Side-chain swaps in an antibody Fv against an Arthrobacter EthD family reductase

The target is an EthD family reductase from Arthrobacter, possibly just one domain of it. The site combines helices, strands and a bit of loop, and is largely hydrophobic with a few acidic residues.

Target sequence: MTYTLAFLTRPKPGITLEKFYQHYTEVHRPLAEKLPGLLSYRQTRILKEGYRGDDAIDYAAYSEYTFENEGDAATAFESPEGIALNEDTGRFMDWPSVLTIPLAELGTYRS

Starting Fv: VH: QVQLVQSGAEVKKPGASVKVSCKASGYTFTDYSMHWVRQAPGQGLEWIGKIGPENGKAHFNQKFEDRATLTVDRSTSTVYMELSSLRSEDTAVYYCAKIGYNSRDYWGQGTTVTVSS VL: DIQMTQSPSSLSASVGDRVTITCRTSGNVHAYLAWYQQKPGKAPKLLIYNIANLADAVPSRFSGSGSGTDYTLTISSLQPEDFATYYCQHHGIIGLTFGGGTKVEIK

The two are predicted to dock like this:
């Protein structure tokens, strides 16, 4: 059974959504793709029509990192590549509001 | 209402083993890892390890890897922590705890283990 | 392995005082830092998660801050029920690490 670590994220104060998504795709994505043992990576932006209001928790992005097991995930994020990725997170994402969501897949469907 | 109810106090001699139980209720048992943490008298908190109740996989603090065993009984929603080759420095209160990244913690009441000759 | 150093190890303060406790980490723990309160004979109680978020039913006089390797728990106006030992804690993907604790005594 694979192990997925998912994240809900939003910009640091003072960073526009436009700059956030630009950095996310141009800088953060290449760093994420270098994680050792990474089986798949899913990077998405949250469409605002599904999220209402001006409250303090207005998430902008959702991502998934899938590994063979929990140990491989830990190794990846503790590696030099993982350290670099998390340092980059601190440049444009609001660390205190990050939601960290471990996932176990129940199934998928593809047609 | 989440509850973690641990087994009662234990008195052991050096070299023996102890097995502490932690019965969980009030949540989906298989959705969360169960952590074990101990505290020697007058000392701080020390993580022993965790077990995933769905897959039965355990991970340990390196200090305890050789002596600690974690097991799960899904039918009774109970986790067991066994510590072998006991020494006087293993005298402590042992806690089970449901700990997550972003959620409330729940802790058992603690189990006092005393190791004396 | 993340090492966590709390300071001070103990302090005495009067009701109404502002109390500050620090936690220094051996590496960047990012958002994965929490603060716990423990009273004698009781299990630890979560106060703050993800650096600065108050856990349920925690009074607003408690606050957390910090980034990188330096983190702070502040009690803005100390109350008699705040007599306790406080621990910082790092939540890794697999394991947990606790600071050595700070005992707060009310004078």
């Amino acid at each position: 059974m694979t192990y997925t670590l998912a994240f809900l994220t939003r910009p640091k104060p003072g960073i526009t959504l436009e700059k956030f998504y630009q950095h996310y795709t141009e800088v953060h994505r290449p760093l994420a793709e270098k994680l050792p043992g990474l089986l798949s990576y899913r990077q998405t932006r949250i469409l605002k029509e599904g999220y209402r209001g001006d409250d303090a928790i207005d998430y902008a992005a959702y991502s998934e990192y899938t590994f063979e097991n929990e140990g491989d995930a830990a190794t990846a994020f503790e590696s030099p590549e993982g350290i670099a990725l998390n340092e980059d997170t601190g440049r444009f994402m609001d660390w205190p509001s990050v939601l960290t969501i471990p996932l176990a897949e129940l199934g998928t469907y593809r047609s | 209402q989440v509850q973690l109810v641990q087994s009662g106090a234990e008195v052991k001699k050096p070299g023996a083993s102890v097995k502490v139980s932690c019965k969980a209720s009030g949540y989906t048992f298989t959705d969360y890892s169960m952590h074990w943490v101990r505290q020697a008298p007058g000392q701080g908190l020390e993580w022993i390890g965790k077990i995933g109740p769905e897959n039965g996989k355990a991970h340990f603090n390196q200090k305890f890897e050789d002596r600690a065993t974690l097991t799960v009984d899904r039918s009774t929603s109970t986790v067991y922590m066994e510590l072998s080759s006991l020494r006087s420095e293993d005298t402590a209160v042992y806690y089970c705890a449901k700990i997550g990244y972003n959620s409330r913690d729940y802790w058992g009441q603690g189990t006092t283990v005393t190791v004396s000759s | 392995d993340i090492q966590m150093t709390q300071s001070p190890s103990s302090l005495s303060a009067s009701v109404g005082d502002r109390v500050t406790i620090t936690c220094r980490t051996s590496g960047n723990v990012h958002a994965y830092l929490a603060w716990y309160q423990q009273k004698p004979g009781k299990a630890p109680k979560l106060l703050i998660y993800n650096i600065a978020n108050l856990a349920d039913a925690v009074p607003s006089r408690f606050s957390g801050s910090g980034s990188g390797t330096d983190y702070t728990l502040t009690i803005s106006s100390l109350q008699p029920e705040d007599f306790a030992t406080y621990y910082c804690q790092h939540h890794g993907i697999i394991g947990l690490t606790f600071g050595g604790g700070t005992k707060v005594e009310i004078k």

All structures and outcomes here came from computer prediction, and none was tested experimentally. Binder residues are marked HC (heavy chain) or LC (light chain) and numbered sequentially along each chain; unmarked residues are the target's. Each mutant was built on the current lead, initially the starting Fv.

With HC Asn102Asp, LC Ile51Leu and LC Ile94Phe in place, the first mutant was predicted to badly underperform the current lead. HC Asn102 had touched Leu99 and hydrogen-bonded to the Thr100 backbone, LC Ile51 had grazed Pro96, and LC Ile94 had rested against Glu70 and Ala74. The mutant could not be placed reliably, so new charge and new bulk both remained suspects.

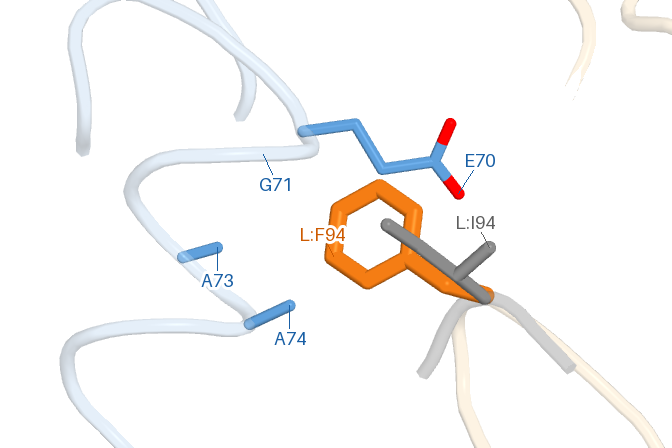
LC Ile94Phe laid onto the earlier design's pose near Glu70 and Ala74, with the old side chain gray, the new one orange and target residues blue. Each close-up shows one of several predicted models, with close polar atoms joined by dashes; the text goes by what most predictions agree on, which may be fewer bonds.

For LC His30Tyr with LC Tyr32Asp, the predicted binding call was much weaker. LC His30 had leaned on Asn86 and Trp95, while LC Tyr32 had covered Trp95 and Thr100, hydrogen-bonding to the latter. No trustworthy pose emerged. Trading a ring for a short carboxylate on a greasy surface may have been costly.

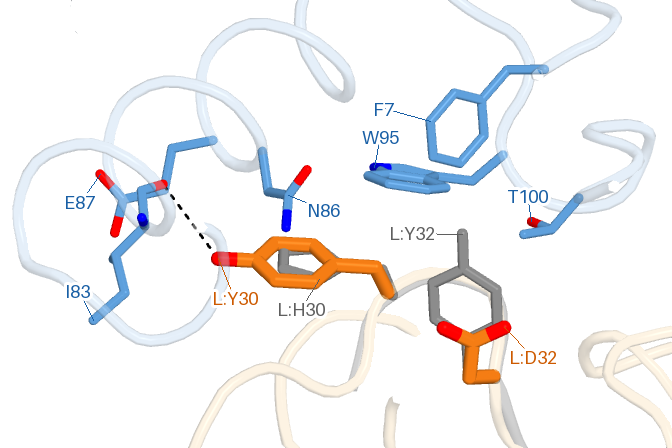
LC His30Tyr and LC Tyr32Asp with Asn86, Trp95 and Thr100.

On a quick pass, LC His30Gly with LC Ala31Gly seemed to help predicted binding, and this became the current lead. Both positions now only brushed Trp95, and the Asn86 contact faded too. However, HC Asn102 gained contact with Thr100, LC Asn50 with Pro96 and LC Ile93 with Ala73. Trimming CDR-L1 perhaps let the other loops settle closer.

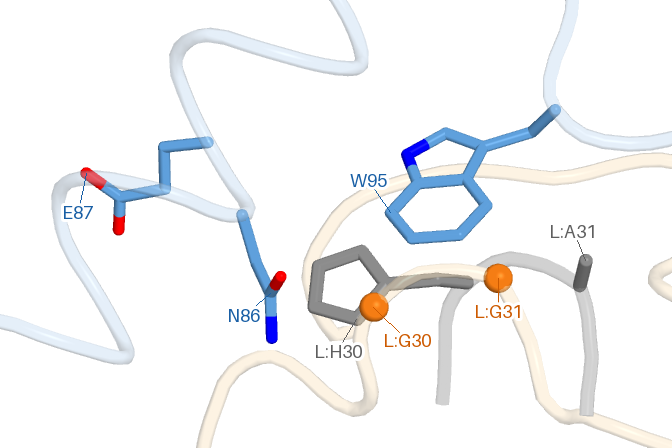
LC His30Gly and LC Ala31Gly with Asn86, Glu87 and Trp95.

Given LC Tyr32Lys and LC Asn53Met, the complex was expected to be about as stable as before, and the current lead stayed. The lysine kept the Thr100 hydrogen bond but lost the ring's packing. The methionine still touched Pro96 but gave up the hydrogen bond to its backbone, which LC Asn50 picked up. LC Asp1 also came near the like-charged Glu78. The retained hydrogen bonds may have cushioned the losses.

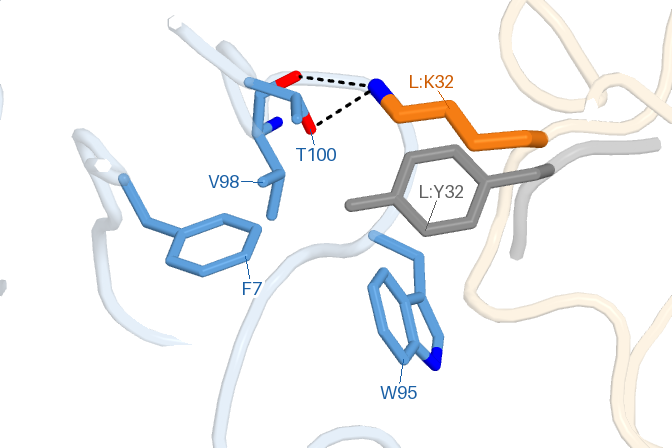
LC Tyr32Lys with Phe7, Trp95 and Thr100.

Judged against the current lead, the mutant with HC Asn102Arg, LC Gly30Tyr and LC Tyr32Asp had a far looser predicted hold. It changed both residues hydrogen-bonded to Thr100 and put a ring where glycine had skimmed Asn86 and Trp95. With no dependable pose, the causes could not be separated, although the same LC pair had fared badly before.

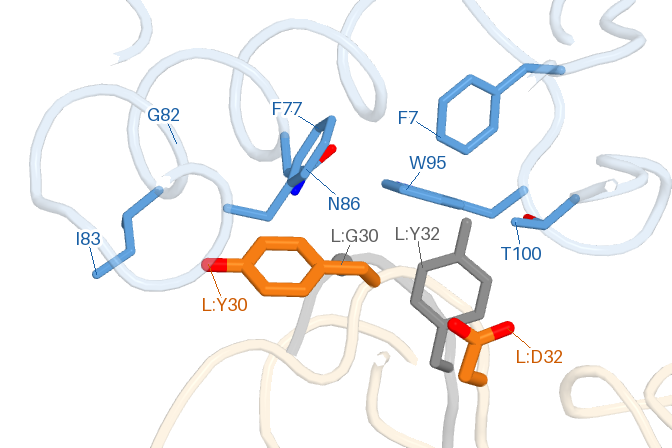
LC Gly30Tyr and LC Tyr32Asp with Asn86, Trp95 and Thr100.

Modelled binding by the LC Tyr32Trp, LC Ile93Val mutant surpassed that of the current lead, which it replaced. The tryptophan kept the tyrosine's contacts, including the Thr100 hydrogen bond, and reached Phe7. The valine let go of Leu5 but held Ala73, Ala74 and Phe77, while HC Asn102 lost its packing against Thr100. An indole plausibly suited this spot by offering more hydrophobic surface while still donating a hydrogen bond, though either swap could have contributed.

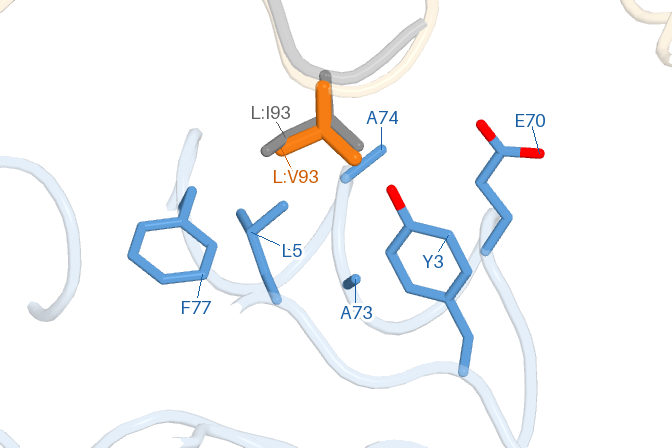
LC Ile93Val with Leu5, Ala73, Ala74 and Phe77.

With LC Gly31Ala and LC Trp32Asp in place, the binder was predicted to fall far short of the current lead. The alanine regained contact with Trp95, but the aspartate lost Phe7, Trp95 and the hydrogen bond, scarcely reaching Thr100. New contacts elsewhere with Tyr3, Leu5 and Asn86 did not compensate, and LC Asn53 stopped pressing on Pro96. Losing the indole looked like the main cost.

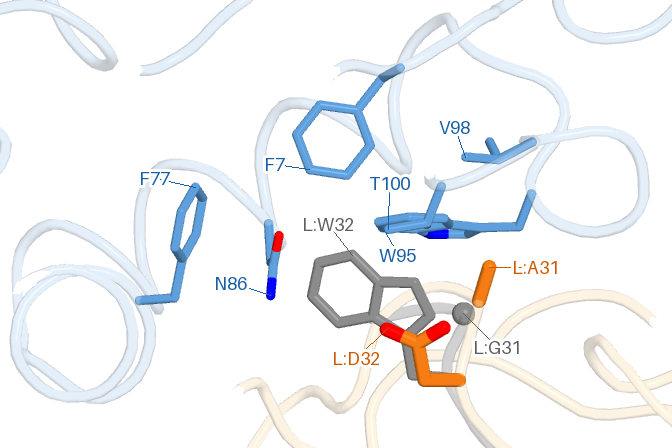
LC Trp32Asp and LC Gly31Ala with Phe7, Trp95 and Thr100.

The computed call on LC Gly30His with LC Gly31Gln was much weaker binding. Where the glycines had hardly touched, the histidine met Asn86 and hydrogen-bonded to Trp95, and the glutamine bonded to Thr100 and the Trp95 and Val98 backbones. Meanwhile LC Trp32 lost Phe7, LC Asn50 its packing on Pro96, and LC Asn28 its contact with Glu87. The larger side chains may have made their own bonds at their neighbors' expense.

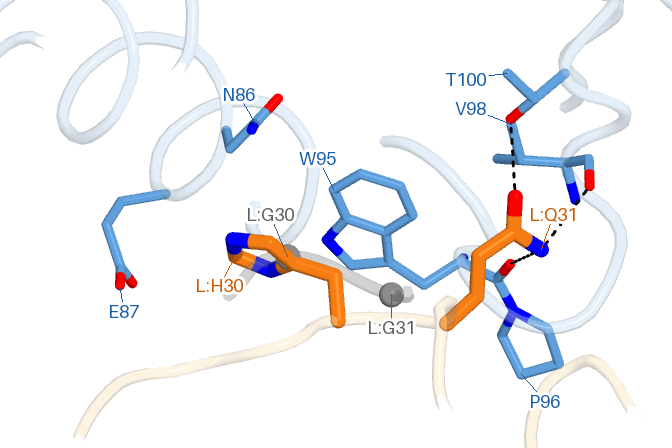
LC Gly31Gln and LC Gly30His with Asn86, Trp95, Val98 and Thr100.

A first look at LC Gly27Tyr with LC Ile51Met suggested better predicted binding, and both were carried forward. The tyrosine reached Ile83 from a position that had made no lasting contact, and the methionine lay against Trp95 as the isoleucine had. LC Trp32 traded Trp95 for Phe77, and LC Val93 added Tyr3. The extra hydrophobic coverage was a reasonable explanation, though neither swap was tried alone.

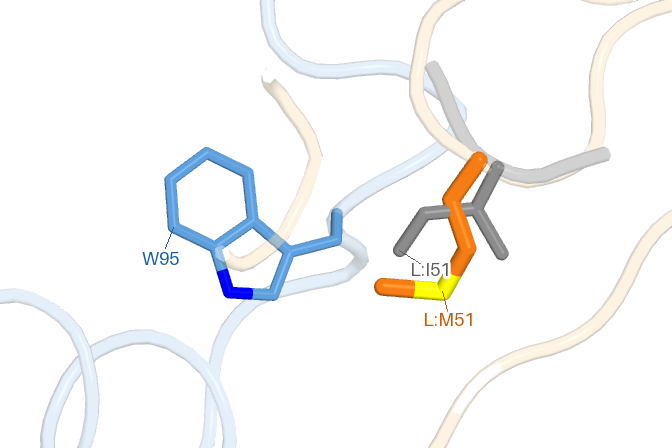
LC Ile51Met with Trp95.

Once the binder acquired LC Gly30Phe and LC Val93Ile, the complex was expected to be far less stable. The phenylalanine pressed against Gly90 and Trp95, the isoleucine added Leu5 to the valine's contacts, and LC Met51 reached Pro96. These gains did not explain the drop, although bulk at LC position 30 had accompanied earlier losses.

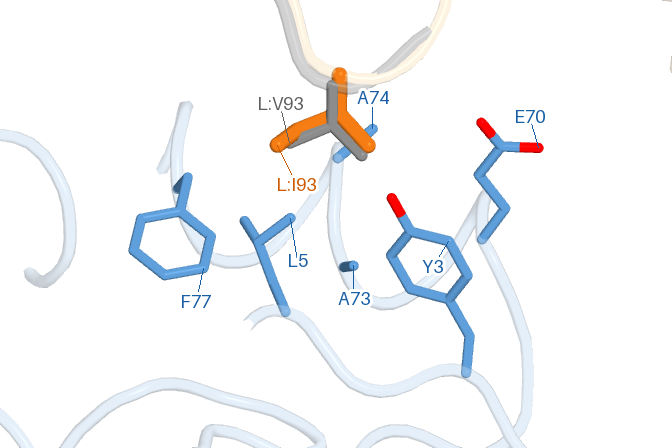
LC Val93Ile with Tyr3, Leu5 and Phe77.

Next to the current lead, the LC Gly30Gln, LC Ile94Leu mutant had a much looser modelled grip. The glutamine met Asn86 and Trp95 where glycine had only skimmed Trp95, and the leucine added Gly71 to Glu70 and Ala74. Again the contacts showed no obvious fault, and again LC position 30 had grown.

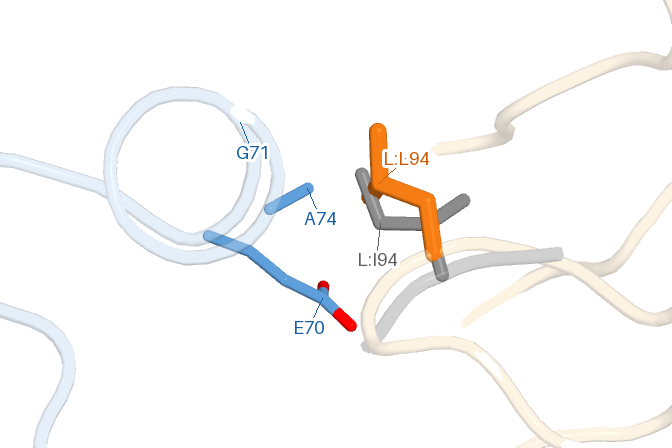
LC Ile94Leu with Glu70, Gly71 and Ala74.

Predicted binding by the HC Asn102Arg, LC Val93Ile mutant trailed that of the current lead. The isoleucine touched the same residues as the valine, but the arginine made no stable contact, giving up Leu99 and the Thr100 backbone hydrogen bond. A compact amide probably fitted against this strand better than a long, charged side chain.

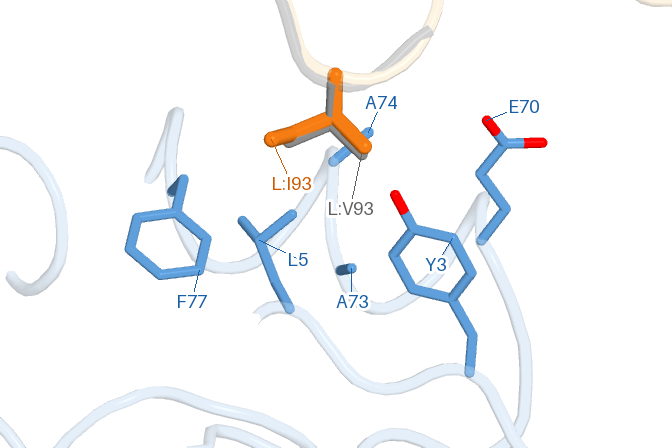
LC Val93Ile with Tyr3, Ala73, Ala74 and Phe77.

With HC Tyr101Thr and LC Tyr27Asp in place, the binder appeared to underperform the current lead heavily in the prediction. HC Tyr101 had covered Thr100 and Pro102, and LC Tyr27 had covered Ile83. The new pose was too uncertain to read, but short polar side chains were unlikely to replace either ring.

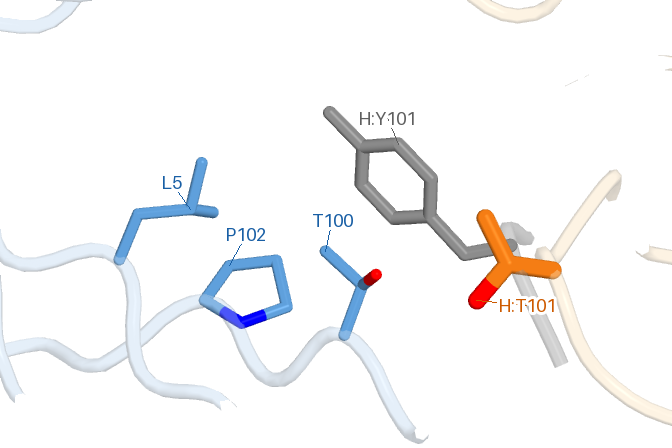
HC Tyr101Thr laid onto the earlier design's pose near Leu5, Thr100 and Pro102.

For HC Gly52Lys, HC Tyr101Trp and LC Gly31Ala, the call was improved predicted binding, making this the current lead. The lysine, at a previously idle position, joined HC Lys50 in salt-bridging Glu70. The tryptophan kept Thr100 and Pro102 and added Leu5, which LC Trp32 now reached too, and the alanine firmed up contact with Trp95. Charge pairing and fuller hydrophobic packing could both have helped, and no swap could claim sole credit.

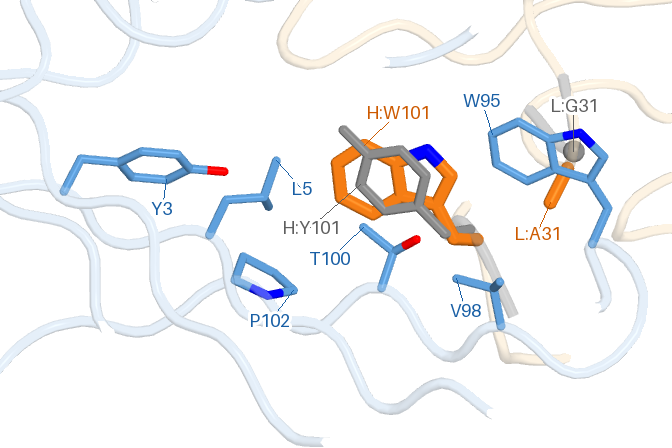
HC Tyr101Trp and LC Gly31Ala with Leu5, Trp95, Thr100 and Pro102.

At a glance, HC Ile99Val with LC Asn28Ala seemed neutral for predicted binding, and neither was kept. HC position 99 made no lasting contact either way. LC Asn28 had only brushed Asn86, Glu87 and Trp95, and the alanine hydrogen-bonded to Asn86 through its backbone. LC Met51 gained Pro96 while HC Asn102 lost Leu99, apparently an even trade.

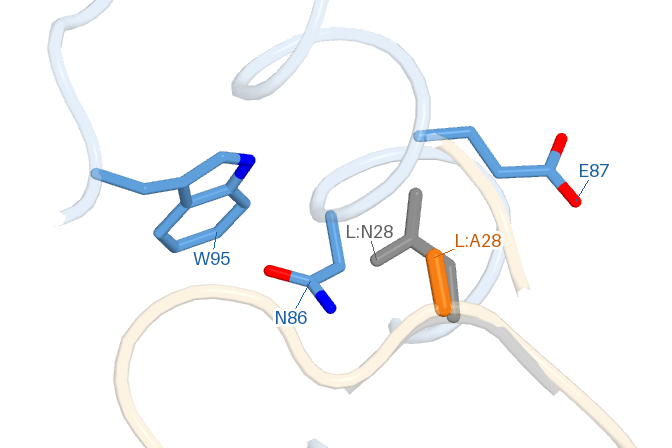
LC Asn28Ala with Asn86, Glu87 and Trp95.

Assuming LC Trp32Tyr, LC Met51Ile and LC Val93Ile, the complex was predicted to be less stable. The tyrosine kept the Thr100 hydrogen bond and touched Trp95, but lost Leu5, Phe7 and Phe77. LC Ile51 only grazed Trp95, and LC Asn50 lost its bond to the Pro96 backbone. LC Ile93 reaching Leu5 and LC Asn28 reaching Glu87 evidently did not make up the difference.

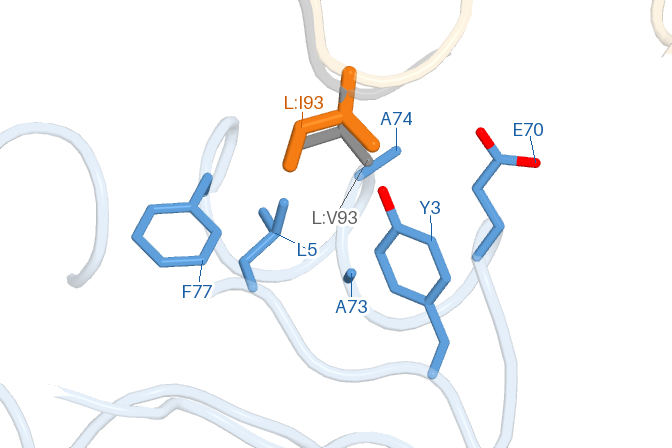
LC Val93Ile with Leu5, Ala73, Ala74 and Phe77.

The best design overall therefore carried HC Gly52Lys and Tyr101Trp plus LC Gly27Tyr, His30Gly, Tyr32Trp, Ile51Met and Ile93Val, with LC position 31 back at alanine. Its predicted binding was far better than the starting Fv's, and its interface was modelled with confidence.

Final Fv: VH: QVQLVQSGAEVKKPGASVKVSCKASGYTFTDYSMHWVRQAPGQGLEWIGKIKPENGKAHFNQKFEDRATLTVDRSTSTVYMELSSLRSEDTAVYYCAKIGWNSRDYWGQGTTVTVSS VL: DIQMTQSPSSLSASVGDRVTITCRTSYNVGAWLAWYQQKPGKAPKLLIYNMANLADAVPSRFSGSGSGTDYTLTISSLQPEDFATYYCQHHGVIGLTFGGGTKVEIK

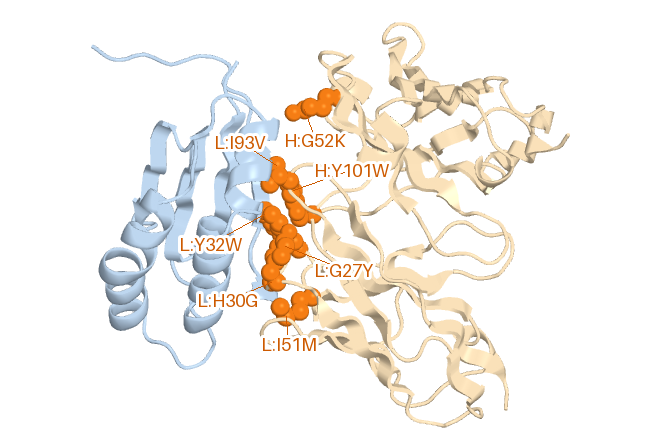
The whole final complex, with the target pale blue, the binder pale orange and side chains that differ from the start as orange spheres.

Since swaps always came in groups, the preferences below are inferences. The predictions favored large aromatics over the target's hydrophobic strands: LC Trp32 against Leu5, Phe7 and helical Phe77, hydrogen-bonded to Thr100, and HC Trp101 across Leu5, Thr100 and Pro102. Around these, they favored LC Tyr27 on Ile83, LC Met51 on Trp95, and modest aliphatics, LC Val93 and LC Ile94, on the helix around Ala74. The favored polar partners were HC Lys50 and HC Lys52 for Glu70, and HC Asn102, LC Asn50 and LC Asn53 for backbone groups from Pro96 to Thr100.

Beside Trp95, the predictions favored leaving room, with glycine at LC position 30 and glycine or alanine at LC position 31. They argued against aspartate at LC position 32, a charge at HC position 102, shrinking the rings at HC position 101 and LC position 27, and any regrowth of LC position 30, even when it added contacts.